User: How does this starting nanobody sit on its target, the archaeal 50S ribosomal protein L14e?

Target: MVVERGRVCTKLLGREAGNICAITERVDKNFAMVVGPNVRKRRCNITHLELHDTKLELPDEASDDDFINELTKMIQ

Nanobody: EVQLAESGGGLVEPGGSLRLSCAASGRTSSIRAMGWGRQAPGKQRELVATIIRRGSTDYVDSVKGRFTISRDNAKNTVYLQMNSLKPEDTAVYYCNALFRIRPNRLQLSWGQGTQVTVSS

Co-folded model of the target and the binder:
Amino acid sequence: MVVERGRVCTKLLGREAGNICAITERVDKNFAMVVGPNVRKRRCNITHLELHDTKLELPDEASDDDFINELTKMIQ
Amino acid sequence: EVQLAESGGGLVEPGGSLRLSCAASGRTSSIRAMGWGRQAPGKQRELVATIIRRGSTDYVDSVKGRFTISRDNAKNTVYLQMNSLKPEDTAVYYCNALFRIRPNRLQLSWGQGTQVTVSS
């Protein structure tokens, strides 16, 4: 799995553990920004994420809310 | 499914120690994280400690430096070593596991709990 914008993940650690999210950007080799319906937009250690095979195919200009909306469709 | 069996709870004096154990069975190869939560009387259940397959751990602030989570991969068992126990640690302690149930989805499952009582 590639650590990249649109990568669907689940947080493994912290109070939001178990919640689906997606990577909005890779910050550096260790961290990525994530967002999800029940995941606050925050920097997250990549090793604390379970990466999934699915990548959201959104335009480059897509907002965080666009990511959240797509993820919400997946959990229904 | 994943089944979880806790043990090791009991009554202990403040400053004492306890070691909790949780054995997982069933679809254990699907487990991505295991841990502990607790629920004190009149309070919401809170996550206490988690360990992931790669070995990284996380703790709630109130137990950092006092509690240690560890894992025996061969037995699908996690332990919670609780040192320097305080009356505010009194709670039912629940084992949990985060496991894959389908593509893109992990599910959190809880055990039945074991009582820990810290009383002076």

Expert: Every structure and binding verdict here comes from computation rather than experiment. Numbering runs sequentially along each chain, not by an antibody scheme.

In the nanobody's CDR2 loop, Thr50, Ile52 and Asp58 gather around target Leu13, with Ile52 also touching target Leu12. In CDR3, Leu98 rests against target Leu12 and Gly18, and Leu106 against target Thr10 and Glu50. Binder Arg32 and Arg100 form salt bridges to that glutamate, and Arg100 hydrogen-bonds to target His52. Binder Asn104 touches target His52 and Met74 and hydrogen-bonds to Thr54.

User: Does Thr50→Leu + Arg100→Lys + Asn104→Pro retain, exceed or fall short of the starting design's binding?

Expert: It falls far short in the prediction. Leu50 still touches target Leu13, and Lys100 keeps the salt bridge but loses the bond to target His52. Pro104 gives up target Met74 and Thr54 for Val8, Ile20 and new backbone hydrogen bonds. These mixed changes reveal no clear cause.

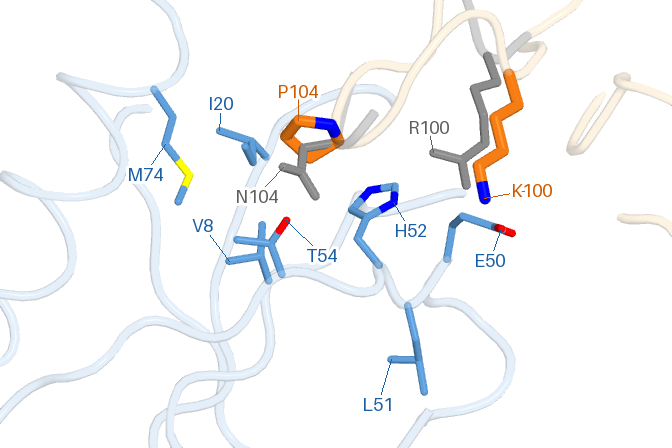
Asn104→Pro and Arg100→Lys, with old side chains gray, new ones orange, and target residues including Glu50, His52 and Met74 blue. The close-ups each come from a single predicted structure, whose polar contacts are dashed; the text counts only contacts that most of the models share.

User: What is Thr50→Tyr + Arg54→Gly + Arg100→His likely to do to binding?

Expert: Greatly diminish it, by prediction. The variant has no reliable placement on the target. Tyrosine may crowd target Leu13, and a mostly neutral histidine would poorly replace arginine's salt bridge.

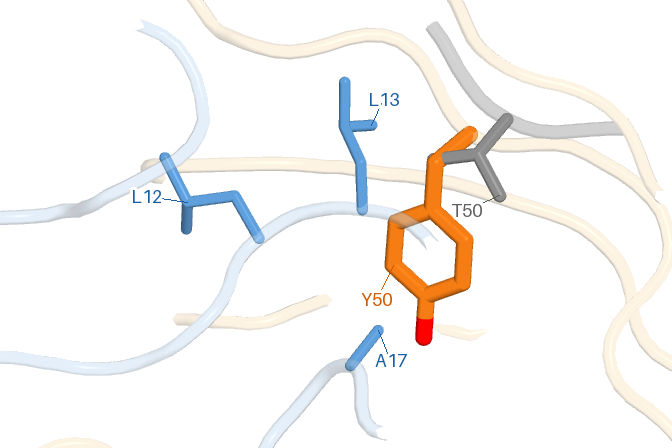
Thr50→Tyr beside target Leu12, Leu13 and Ala17.

User: Describe the change in predicted affinity from Ile52→Gln + Asp58→Glu + Leu98→Glu.

Expert: Predicted affinity falls sharply, and no dependable complex emerges. Two hydrophobic side chains that touch target Leu12 become polar or charged, which probably suits that greasy surface badly.

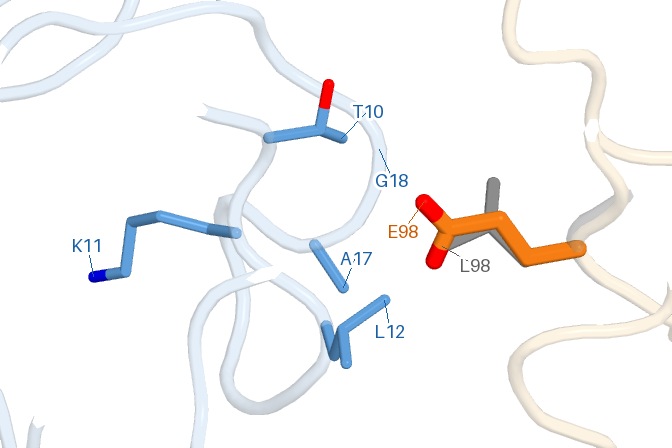
Leu98→Glu, overlaid on the earlier design's pose, near target Leu12, Ala17 and Gly18.

User: Does Ile52→Tyr + Arg100→Lys + Leu106→Gly bind less or more avidly?

Expert: Far less avidly, as modelled, with its position unresolved. Glycine removes the side chain lying against target Thr10 and Glu50, while tyrosine may be too bulky beside the target's leucine pair.

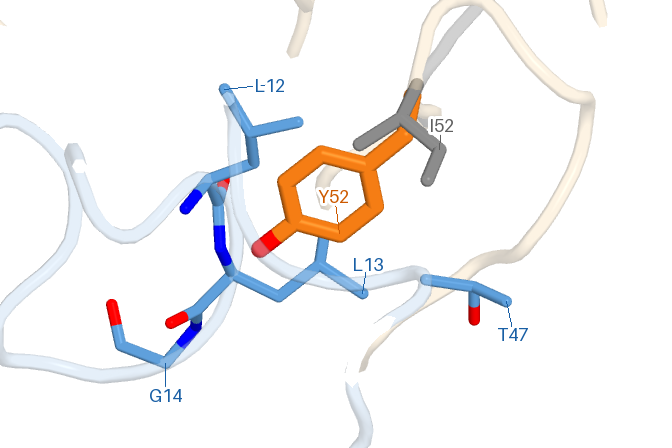
Ile52→Tyr, overlaid on the earlier design's pose, near target Leu12, Leu13 and Thr47.

User: How does Ile52→Thr + Pro103→Arg fare?

Expert: It is predicted to fare better, and replaces the start as the working design. Thr52 keeps touching target Leu12 and Leu13. Where proline makes no lasting contact, Arg103 forms a salt bridge with target Asp53 and a hydrogen bond to Thr54. Binder Ser56 gains a hydrogen bond to target Thr47 and Asn104 reaches target Val8, although Arg100 loses both its interactions. The new charge pair plausibly helps, but neither mutation is tested alone.

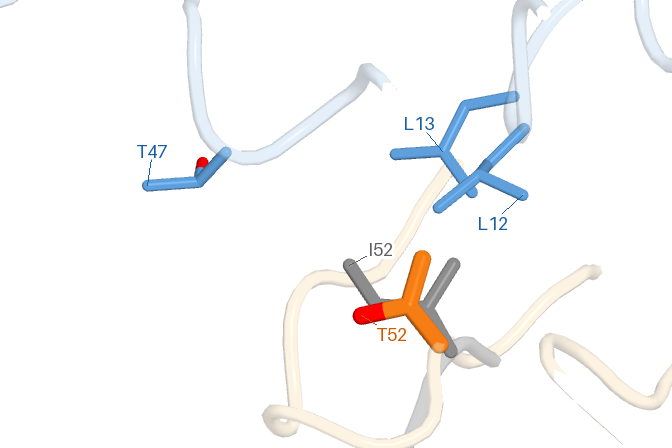
Ile52→Thr beside target Leu12, Leu13 and Thr47.

User: Does Arg54→Gly + Leu106→Tyr retain, exceed or fall short of the working design's binding?

Expert: It is predicted to fall short. Binder position 54 has no stable contact either way. Tyr106 keeps leucine's partners, adds target Gly18 and hydrogen-bonds to Glu50. However, binder Asn104 loses target Val8, His52 and Thr54 while gaining Ile20, which may outweigh the additions.

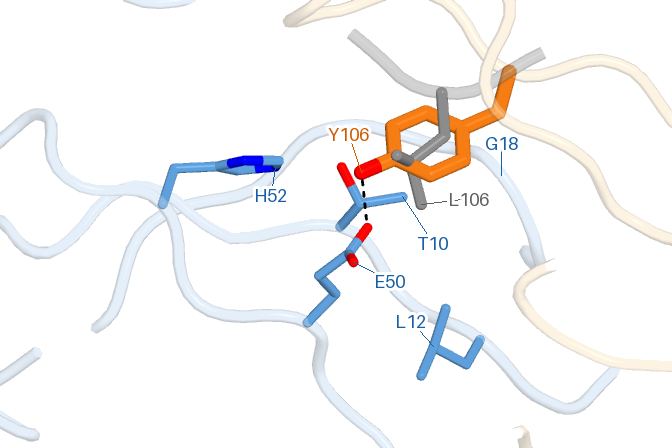
Leu106→Tyr among target Thr10, Gly18, Glu50 and His52.

User: What is Thr57→Ser + Asp58→Ser + Leu106→Tyr likely to do?

Expert: Greatly diminish predicted binding. Tyr106 makes the same gains, and binder Asn104 suffers the same losses. Ser57 stays peripheral, while Ser58 lacks aspartate's hydrogen bond to the backbone of target Gly14, possibly a further cost.

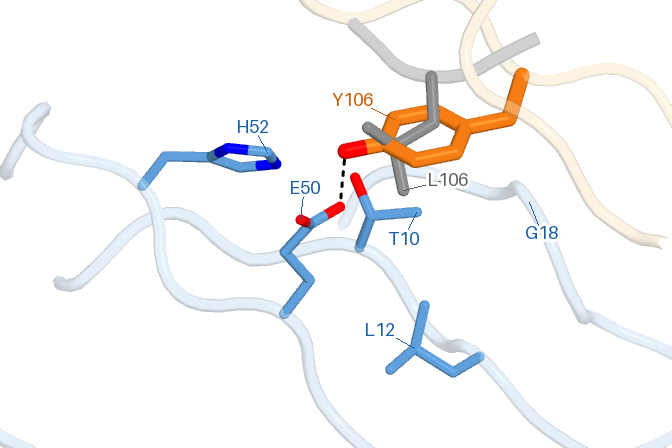
Leu106→Tyr with target Thr10, Leu12, Glu50 and His52.

User: How does predicted affinity change with Thr52→Ser + Ser56→Arg + Arg105→Ser?

Expert: Predicted affinity drops steeply, with no trustworthy pose. Ser52 lacks threonine's methyl group beside the target leucines, and Arg56 may not fit where serine bonds to target Thr47. The replaced Arg105 only grazes the target.

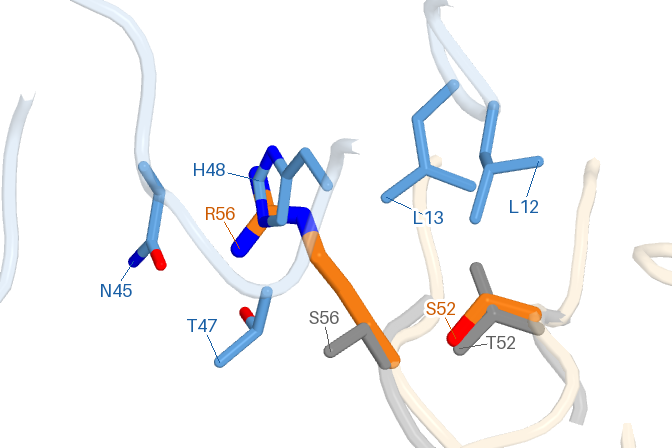
Ser56→Arg and Thr52→Ser, overlaid on the earlier design's pose, near target Leu12, Leu13 and Thr47.

User: Does Arg32→Gln + Ser56→Asp + Asn104→Arg bind less or more avidly?

Expert: Far less avidly, by prediction, and its placement is uncertain. Neutral glutamine cannot keep the salt bridge to target Glu50, and the new charges may be unwelcome near target Thr47 and Val8.

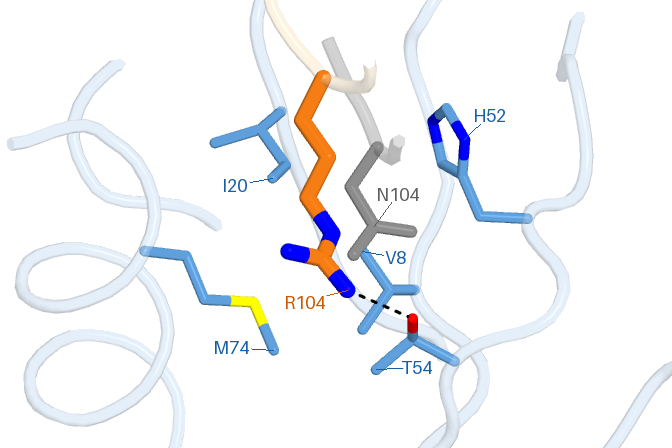
Asn104→Arg near target Val8, His52, Thr54 and Met74.

User: How does Ser56→Ala + Asn104→Phe + Leu106→Tyr fare?

Expert: Better in the prediction, so it becomes the working design. Ala56 rests against target Thr47 instead of hydrogen-bonding to it. Phe104 gives up the bond to target Thr54 but spans Val8, Ile20, His52 and Met74, a largely hydrophobic patch suited to an aromatic ring. Tyr106 again adds target Gly18 and the Glu50 hydrogen bond. Tyrosine may pay off here because phenylalanine, unlike asparagine, holds its contacts alongside it.

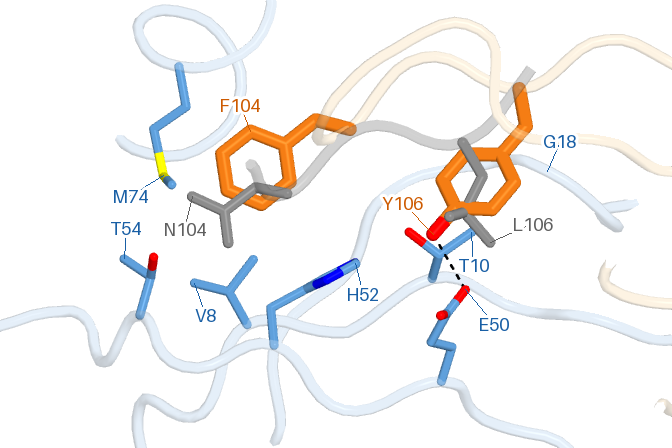
Asn104→Phe and Leu106→Tyr with target Val8, Glu50, His52 and Met74.

User: Does Thr57→Ser + Leu98→Asp + Arg105→Lys retain, exceed or fall short of that design's binding?

Expert: Its computed binding falls far short, without a credible docked position. Two mutations are conservative, though Arg105 hydrogen-bonds to the backbone of target Ile75. The likelier problem is burying aspartate's charge where leucine meets target Leu12, Ala17 and Gly18.

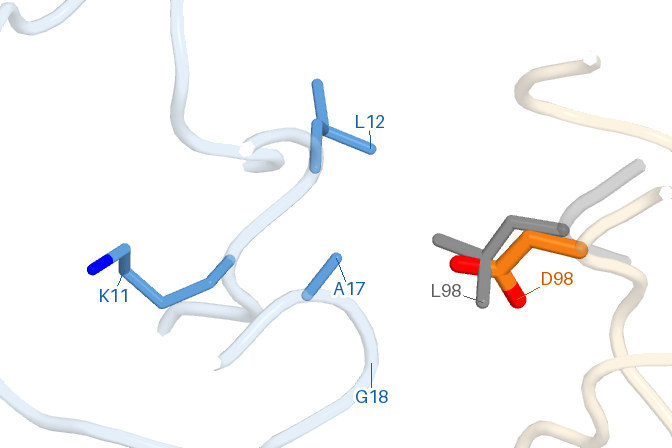
Leu98→Asp beside target Leu12, Ala17 and Gly18.

User: What is Ala33→Ile + Ala56→Gln + Leu98→Val likely to do?

Expert: It is expected to weaken binding greatly. The shorter Val98 loses target Ala17 and Gly18, and Gln56 only brushes target Thr47. Ile33 reaches target Leu12 and Leu13 while binder Thr52 loses both, suggesting that the added bulk displaces a neighbour.

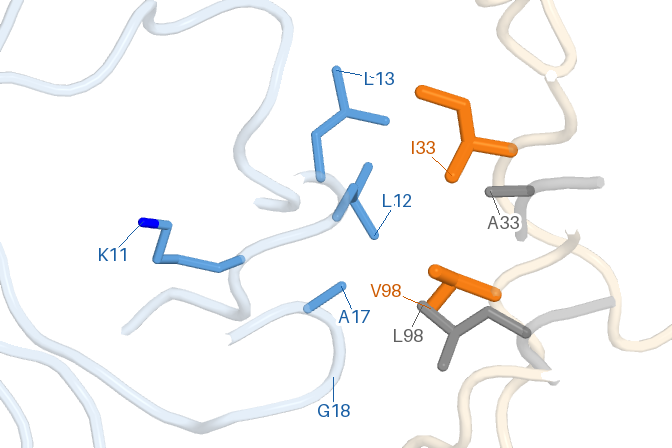
Leu98→Val and Ala33→Ile near target Leu12, Leu13, Ala17 and Gly18.

User: Describe the change in predicted affinity from Leu98→Phe + Tyr106→Phe.

Expert: Predicted affinity falls a long way. Phe98 keeps leucine's partners, but Phe106, lacking the hydroxyl, loses target Gly18 and Glu50, hydrogen bond included. That suggests the hydroxyl matters, although extra bulk at position 98 could also hurt.

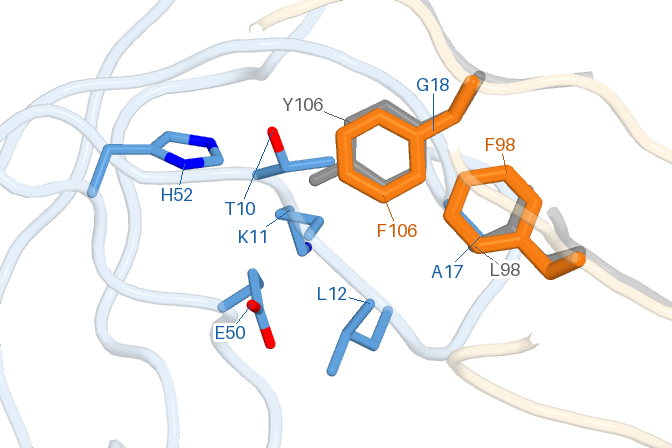
Tyr106→Phe and Leu98→Phe with target Thr10, Leu12, Gly18 and Glu50.

User: Does Leu98→Tyr + Phe104→Leu + Tyr106→Phe bind less or more avidly?

Expert: Far less avidly, as computed, with no settled arrangement. Possible causes are crowding near target Leu12, thinner coverage around target Ile20, and the missing hydroxyl beside target Glu50.

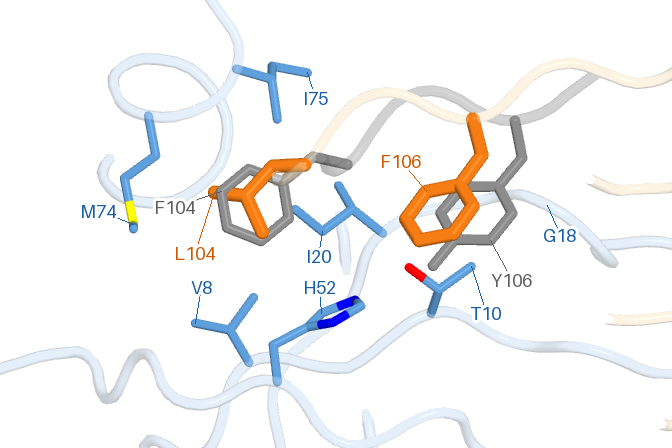
Phe104→Leu and Tyr106→Phe near target Val8, Thr10, Ile20 and His52.

User: How does Ala56→Thr + Phe104→Leu + Tyr106→Asp fare?

Expert: Far worse in the prediction. Thr56 merely skims the target, and Leu104 no longer reaches target Val8 or Ile20. Asp106 contacts only target Thr10 and may be repelled by Glu50. Both aromatic rings seem to supply useful reach.

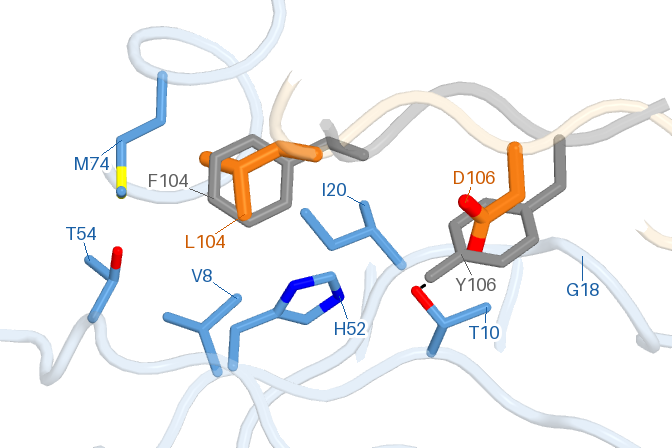
Phe104→Leu and Tyr106→Asp near target Val8, Thr10, Ile20 and Met74.

User: Does Phe99→Leu + Arg105→Leu + Leu108→Arg retain, exceed or fall short of the working design's binding?

Expert: It is predicted to exceed it, and these mutations carry forward. Binder position 99 has no lasting contact either way, Leu105 loses the backbone bond to target Ile75, and Arg108 just grazes target Ala17. The contacts do not explain the gain.

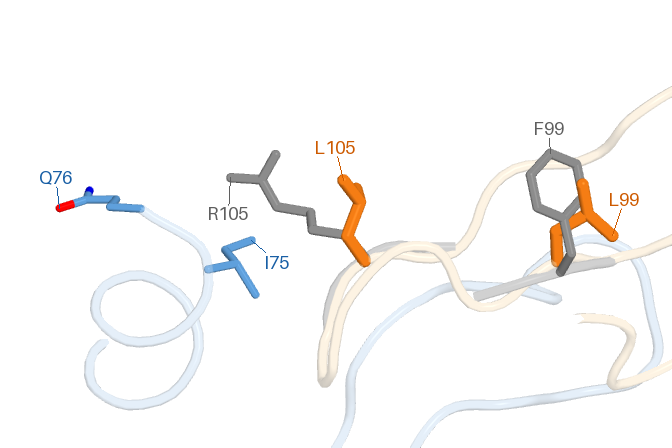
Arg105→Leu and Phe99→Leu with target Ile75 and Gln76.

User: What is Thr50→Val + Thr52→Tyr + Asp58→Val likely to do?

Expert: Greatly diminish modelled binding, leaving no reliable pose. All three original side chains touch target Leu13, and a large ring at position 52 may disrupt that cluster.

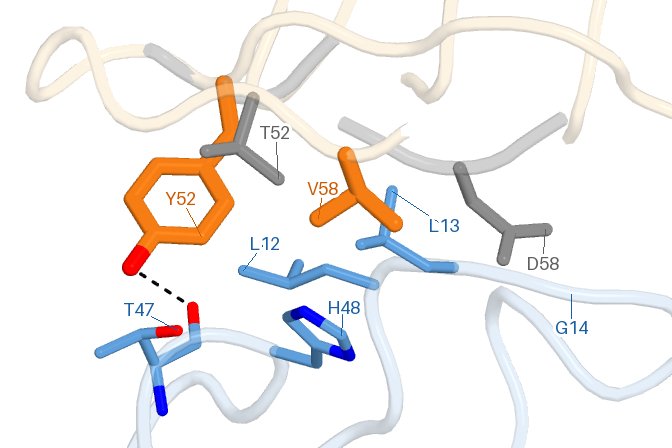
Thr52→Tyr and Asp58→Val near target Leu12, Leu13, Gly14 and His48.

User: Which design is best overall?

Expert: The one carrying Ile52→Thr + Ser56→Ala + Phe99→Leu + Pro103→Arg + Asn104→Phe + Arg105→Leu + Leu106→Tyr + Leu108→Arg. It is predicted to bind far better than the start, with a confidently modelled interface.

Sequence: EVQLAESGGGLVEPGGSLRLSCAASGRTSSIRAMGWGRQAPGKQRELVATITRRGATDYVDSVKGRFTISRDNAKNTVYLQMNSLKPEDTAVYYCNALLRIRRFLYQRSWGQGTQVTVSS

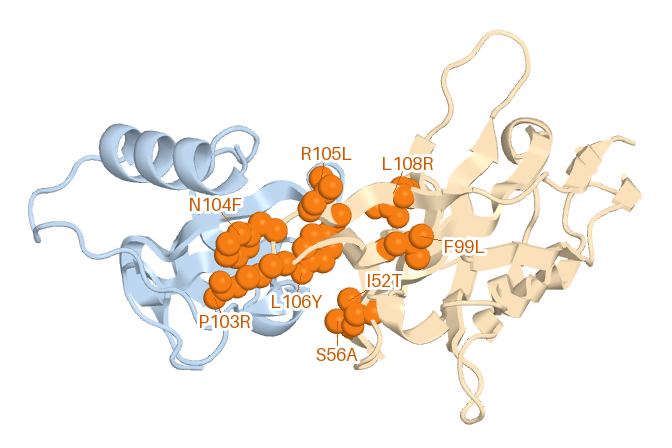
The whole final complex, with the target pale blue, the binder pale orange, and side chains that differ from the start as orange spheres.

User: What does this target want from a binder?

Expert: Mutations always come in groups here, so individual preferences are inferences. Around target Leu12 and Leu13, the predictions favor compact binder residues, Thr50, Thr52 and Asp58, plus hydrophobic Leu98 extending to target Ala17 and Gly18. A small Ala56 suits target Thr47.

They also favor two aromatics together: Phe104 on target Ile20, His52 and Met74, and Tyr106 lying against target Thr10 while hydrogen-bonding to Glu50. Positive charges complete the interface, with binder Arg32 pairing with target Glu50 and binder Arg103 with target Asp53.

The predictions argue against charged, shorter or aromatic replacements for binder Leu98, against tyrosine, glutamine or serine at 52, against enlarging 56, and against giving up the ring at 104 or the hydroxyl at 106.